# Reading a minibinder's interface with Rpo11

The target is Rpo11, a subunit of the DNA-directed RNA polymerase of Archaea.

Target sequence: MPVKVLARDANELRVRFIGESHTSLQILRERLNSDKGVDYANYFPGHPDLDEPEFFIRTKGKNDPAKILKKLIGDIQGDFSGIKL

The site lies mainly on two target helices, one carrying S24, I27 and L28, the other L69, K70, I73, Q77 and F80. Neighbouring strands and loops add V3, F17, E20 and L85.

The binder is a 93-residue helical minibinder with this starting sequence: SNDLLARGGPGEIEFFRLPMNGPPDLVLSFFRFIFRLQRDVGAQAEPLSIAEAEHSLRFARKIYRYARARGFRRVMRLAEDGIRDFEEYLAAQ

The predicted pose of the binder on its target:
């Protein structure tokens, strides 16, 4: 399982990534922290020998972190569509 | 190197200039990560609409065609896995 949702409530989402690169997580973090509905997003490497990174999102007000994450992912995919192949 | 992707500097890093001129495995690895994240959020937290899943599927197919045209077999396999994931998701809707 490359991605596992660990916890979710109205304003928080915790996700564990398996085998994901530092570069991918930094891109996601920067995009999330630029979103006006996001209070804070970051990832933590966990225990060096045992854990995969855990990503955390906290939102403001009535902003559902899962909906924001979905929107951002779609935005990233849309940006890729603009690149001619 | 990926250092260019993480640095601010004269060659300013853009989110989406990142993979298309870089190593093909990095491009598809990041793109597949985004597909999987979208699918798993949909399955575990916030359901994907049919339109959202179709958008992801079109992306995987575009990356597959790119990789096929260049003979990037590992990239083709990653794209095929993404296609299968979203085809299965859509079939279950």

All structures and effects described here are predictions from computation, and none has been checked by experiment. Each candidate makes one mutation in the binder and is compared with the reference, the best design so far, beginning with the starting sequence.

## Candidate 1

Q: Binder F33, in helix 2, rests against target F17, E20, S24, L25 and L28. What follows from F to Y at position 33?

A: The mutation is predicted to impair binding severely, and the reference stays. No reliable bound arrangement emerges. The added hydroxyl may be costly to bury among the target's nonpolar side chains.

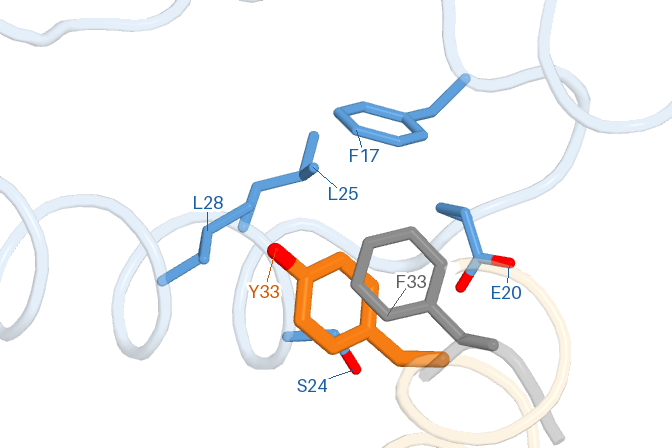
F to Y at position 33, with the old side chain gray, the new one orange and target F17, E20, S24, L25 and L28 blue. The close-ups each come from a single predicted structure, whose polar contacts are dashed; the text counts only contacts that most of the models share.

## Candidate 2

Q: Binder E52, in helix 3, forms a salt bridge with target K70. How does E to Q at position 52 fare?

A: This candidate is expected to be a much weaker binder and is set aside. Its placement on the target is uncertain. Glutamine is similar in size but neutral, which suggests that the negative charge facing the lysine matters.

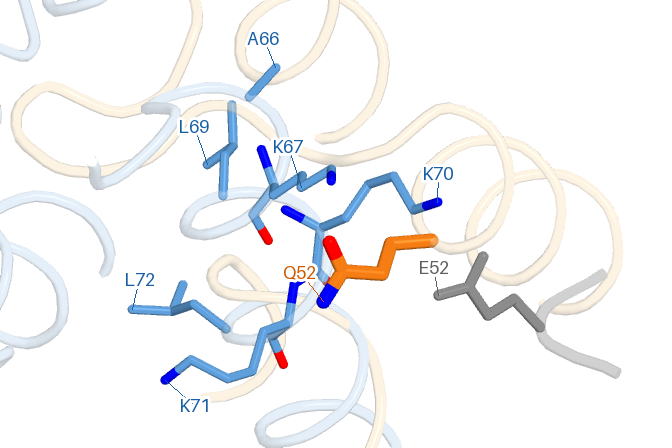
E to Q at position 52, overlaid on the reference pose near target A66, K67 and K70.

## Candidate 3

Q: The ring of binder F33 lies among target F17, E20, S24, L25 and L28. What does F to M at position 33 do?

A: It is predicted to improve binding, and this candidate becomes the reference. M33 keeps target F17, E20 and S24 as partners. Binder S29 gains a hydrogen bond to target S24, and binder R32 and R36 bond to the target backbone at G19 and I18. A flexible nonpolar chain may let the helix settle more comfortably than a rigid ring does.

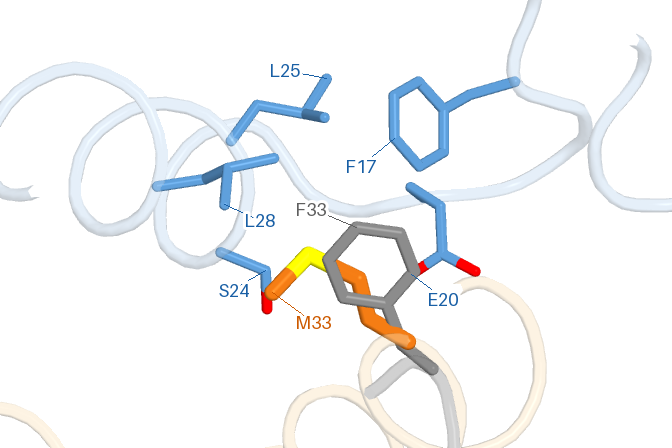
F to M at position 33, beside target F17, E20, S24, L25 and L28.

## Candidate 4

Q: Binder M33 touches target F17, E20 and S24. What is the effect of M to T at position 33?

A: The candidate is predicted to bind worse, so methionine stays. T33 hydrogen-bonds to target E20 but no longer reaches F17. The polar contact probably fails to repay the lost nonpolar packing.

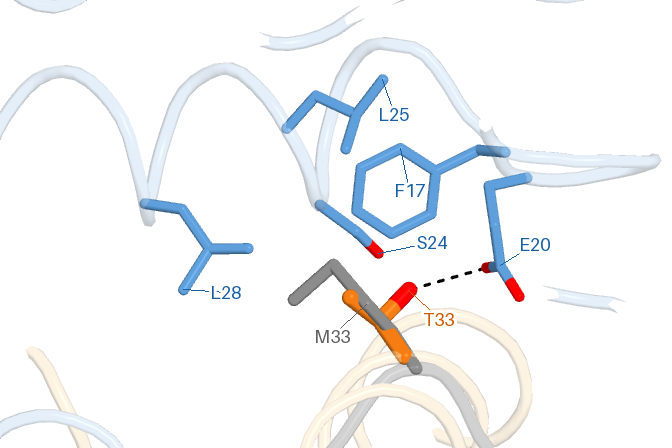
M to T at position 33, near target F17, E20 and S24.

## Candidate 5

Q: Binder R39, in helix 2, only grazes target P2. What comes of R to Q at position 39?

A: The mutation is predicted to be tolerated, without displacing the reference. Q39 has no lasting contact with the target, so this position appears to contribute little.

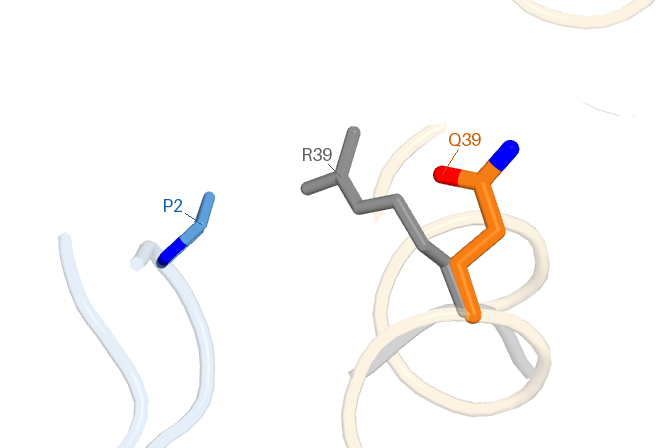
R to Q at position 39, with target P2.

## Candidate 6

Q: Binder L18, in a loop, brushes target T23 and I27. How does L to S at position 18 compare?

A: Predicted binding is about the same, and leucine is retained. S18 makes no consistent target contact, and nearby gains and losses seem to balance. The leucine's light touch probably adds little in this reference.

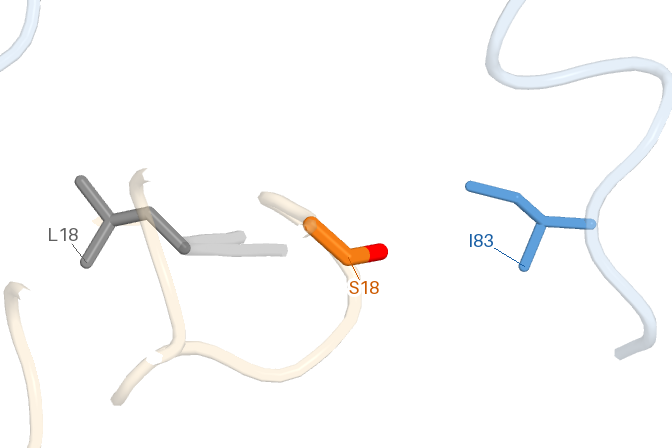
L to S at position 18, near target I83, with the reference binder overlaid on the new pose.

## Candidate 7

Q: Binder Q38, in helix 2, lies against target I73 and hydrogen-bonds to Q77. What happens with Q to M at position 38?

A: The candidate is predicted to bind about equally well, and the reference stands. M38 keeps the contact with target I73 and gives up the hydrogen bond, suggesting that the bond is dispensable when the packing remains.

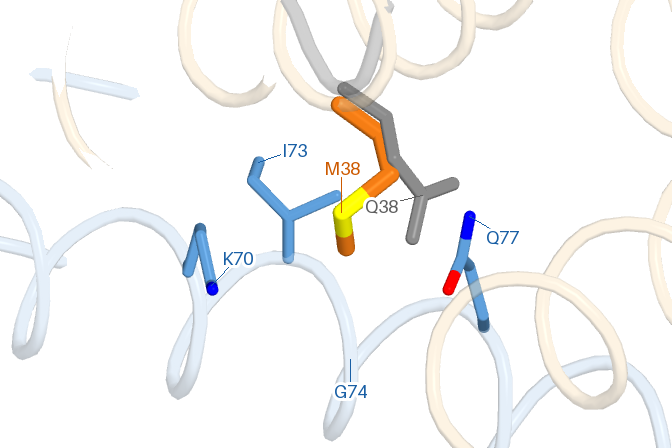
Q to M at position 38, beside target K70, I73, G74 and Q77.

## Candidate 8

Q: Binder M33 sits against target F17, E20 and S24. What does M to H at position 33 bring?

A: It is predicted to be highly damaging and is dropped. The binder cannot be placed with confidence. Like tyrosine, histidine puts a rigid ring with polar atoms into a spot that seems to prefer a pliable, nonpolar chain.

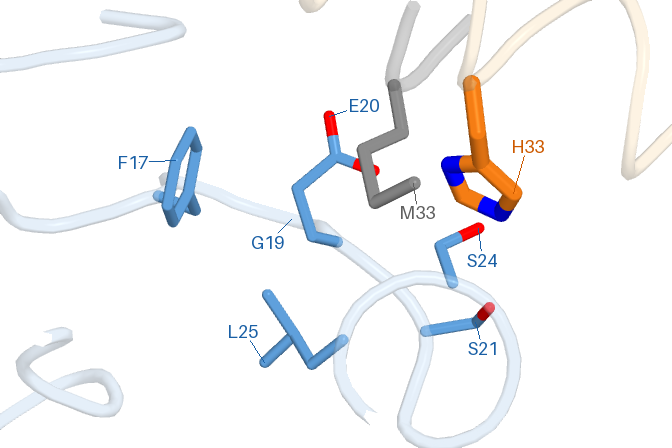
M to H at position 33, among target F17, E20, S21 and S24.

## Candidate 9

Q: Binder S56, in helix 3, hydrogen-bonds to target Q77. How does S to Y at position 56 turn out?

A: A far weaker binder is expected, so serine stays. No dependable complex is modelled. The bulky ring probably cannot fit where serine makes its short-range bond.

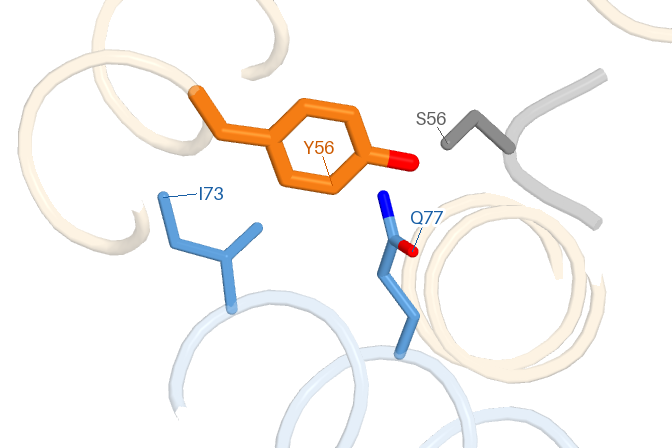
S to Y at position 56, overlaid on the reference pose beside target I73 and Q77.

## Candidate 10

Q: Binder I63, in helix 3, contacts target F80. What results from I to L at position 63?

A: The candidate is predicted to bind much better and becomes the reference. L63 still meets target F80. Binder F30 gains contact with target S24, and binder H55 moves from target Q77 to G74, while some helix 2 packing is lost. These shifts do not readily explain so large a gain, though leucine's shape and greater preference for helices may help.

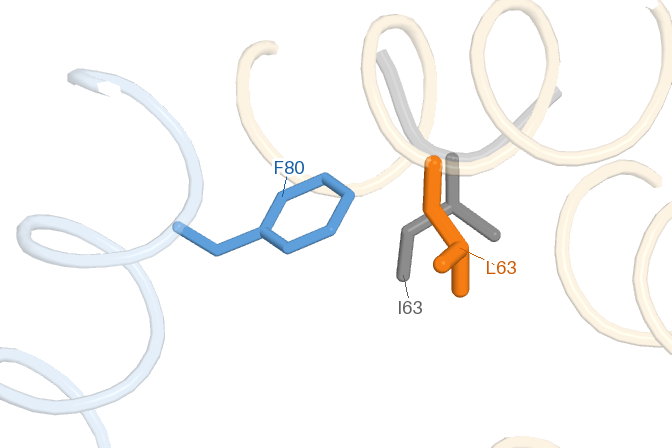
I to L at position 63, against target F80.

## Candidate 11

Q: Binder G42, in helix 2, has no persistent target contact. What is the effect of G to V at position 42?

A: The mutation is predicted to be advantageous and joins M33 and L63 in the reference. V42 nestles against target L69 and K70, although binder Q44 loses its hold on target V3 and V5. Valine likely fills space that glycine leaves empty.

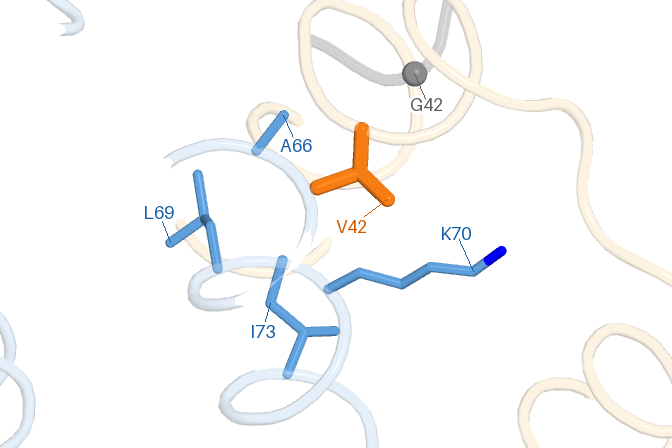
G to V at position 42, near target A66, L69, K70 and I73.

## Candidate 12

Q: Binder F16, in helix 1, now makes only glancing contact with target I27. How does F to Y at position 16 fare?

A: Binding is predicted to be essentially unchanged, and the reference is kept. Y16 does not engage the target steadily, so its hydroxyl presumably has little to gain or disturb.

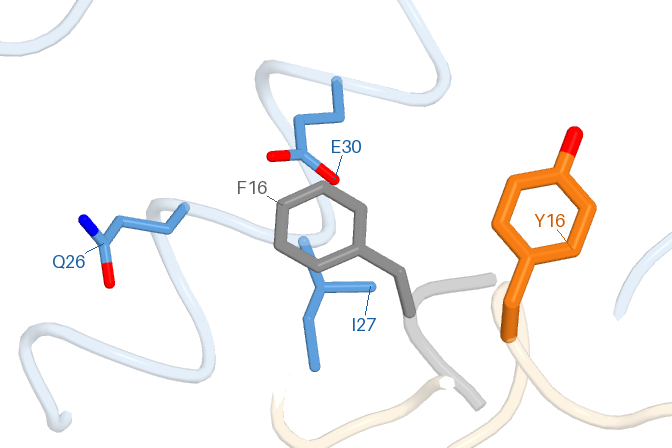
F to Y at position 16, with target Q26, I27 and E30.

## Candidate 13

Q: Binder F30, in helix 2, presses against target S24, I27 and I76, and its backbone hydrogen-bonds to that serine. What follows from F to L at position 30?

A: This mutation is predicted to impair binding and is not kept. L30 retains only a faint contact with target S24. Leucine seems too small to span the two target helices as the ring does.

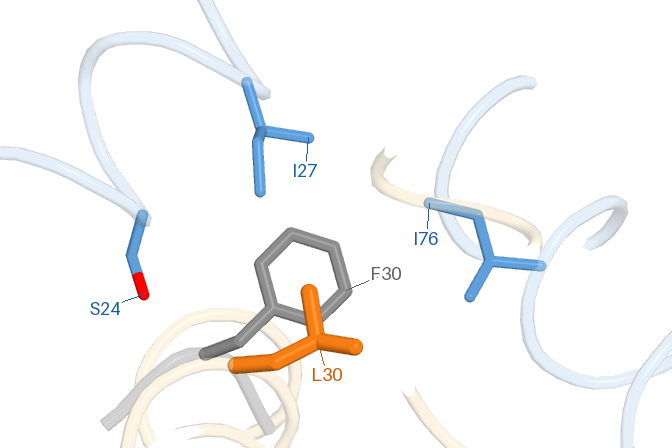
F to L at position 30, beside target S24, I27 and I76.

## Candidate 14

Q: Binder L37, in helix 2, is tucked against target F17, L28 and L69. What does L to Q at position 37 do?

A: The candidate is predicted to bind far worse, leaving the reference in place. Q37 merely skims target V3, L69 and I73, and binder M33 loses target F17. A polar amide is probably a poor match for this hydrophobic patch.

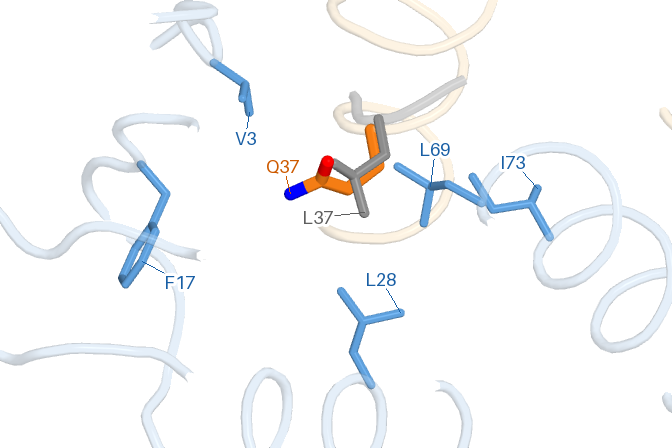
L to Q at position 37, among target V3, F17, L28, L69 and I73.

## Candidate 15

Q: Binder I34, in helix 2, leans on target I73. What happens with I to E at position 34?

A: The mutation is predicted to be very damaging, so isoleucine stays. E34 still touches target I73 and hydrogen-bonds to Q77, but the binder shifts, and its R17 and L18 lose contacts with target R31 and D79. The cost of burying a charge likely outweighs the new bond.

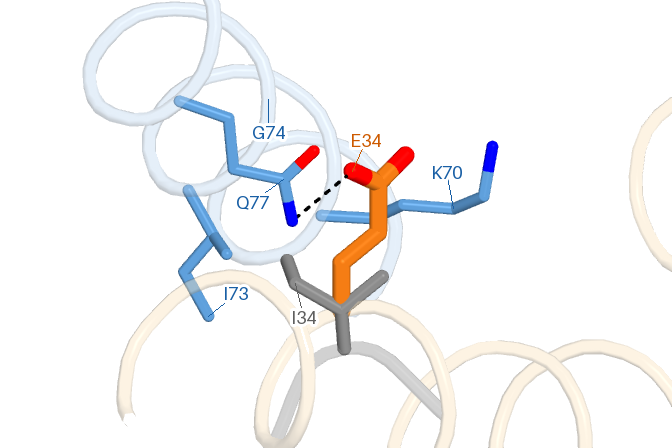
I to E at position 34, near target I73 and Q77, with the reference binder overlaid on the new pose.

## Candidate 16

Q: Binder V42 fits against target L69 and K70. How does V to I at position 42 compare?

A: The candidate is expected to be a weaker binder, and valine is retained. I42 has the same partners, but binder E46 loses its salt bridge with target K70 and approaches the negatively charged target D64. The extra bulk may nudge the adjoining binder loop into a less favorable position.

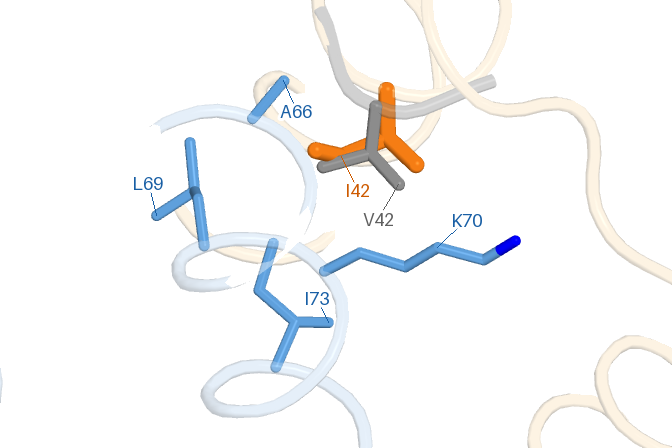
V to I at position 42, beside target A66, L69, K70 and I73.

## Candidate 17

Q: Binder F16 lightly brushes target I27. What comes of F to R at position 16?

A: It is predicted to impair binding greatly and is discarded. R16 finds no stable target partner, and binder H55 loses target G74. The contacts do not explain the size of the effect. Since tyrosine is tolerated, an aromatic ring here may support the binder's own fold.

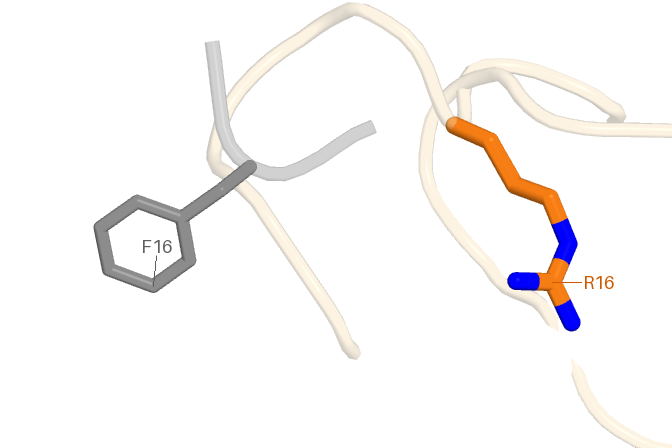
F to R at position 16, with the reference binder overlaid on the new pose and no target residue near enough to draw.

## Candidate 18

Q: Binder K62, in helix 3, runs along target F80, S81, I83 and L85, hydrogen-bonding to the backbone of S81 and I83. What results from K to H at position 62?

A: The mutation is predicted to be tolerated, and the reference stays. H62 bonds to the target backbone at F80 and I83 and rests against F80 and S81. Either side chain seems able to supply the hydrogen bonds this stretch accepts.

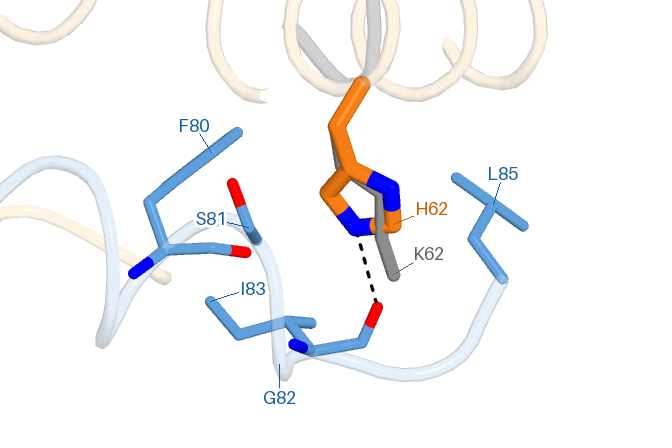
K to H at position 62, with target F80, S81, G82, I83 and L85.

## The best design

The best design is candidate 11, which combines F to M at position 33, G to V at position 42 and I to L at position 63. It is predicted to bind far better than the starting design, and its interface is modelled with confidence.

Final sequence: SNDLLARGGPGEIEFFRLPMNGPPDLVLSFFRMIFRLQRDVVAQAEPLSIAEAEHSLRFARKLYRYARARGFRRVMRLAEDGIRDFEEYLAAQ

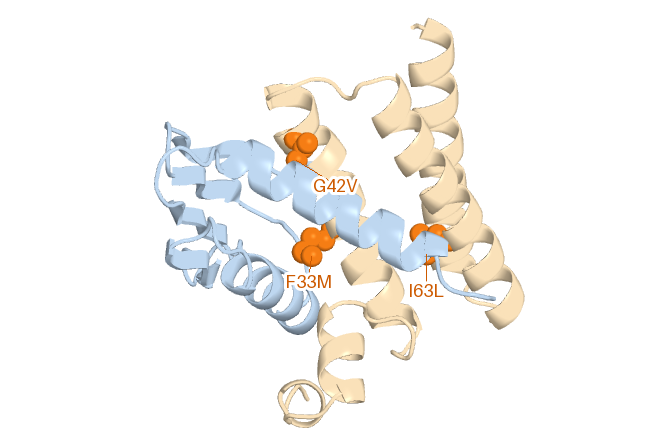
The whole final complex, with the target pale blue, the binder pale orange and side chains that differ from the start as orange spheres.

## What this target wants from a binder

The predictions favor a closely fitted nonpolar face on binder helix 2. They point to an aromatic ring at position 30, spanning target I27 and I76, and flexible methionine at 33, beside target F17. Positions 34 and 37 suit aliphatic side chains facing target I73 and the F17, L28 and L69 patch. At 42, valine is preferred to both glycine and isoleucine.

On binder helix 3, they favor a negative charge at 52 for target K70, a small hydrogen-bonding residue at 56 for target Q77, and leucine at 63 against target F80. Binder position 16 appears to need an aromatic ring despite little target contact, while 18, 38, 39 and 62 each accept the replacement tried.

The predictions argue against polar or charged side chains at binder positions 33, 34 and 37, a smaller residue at 30, loss of the charge at 52 and bulk at 56. A new hydrogen bond on the nonpolar face is not enough, in these candidates, to improve predicted binding.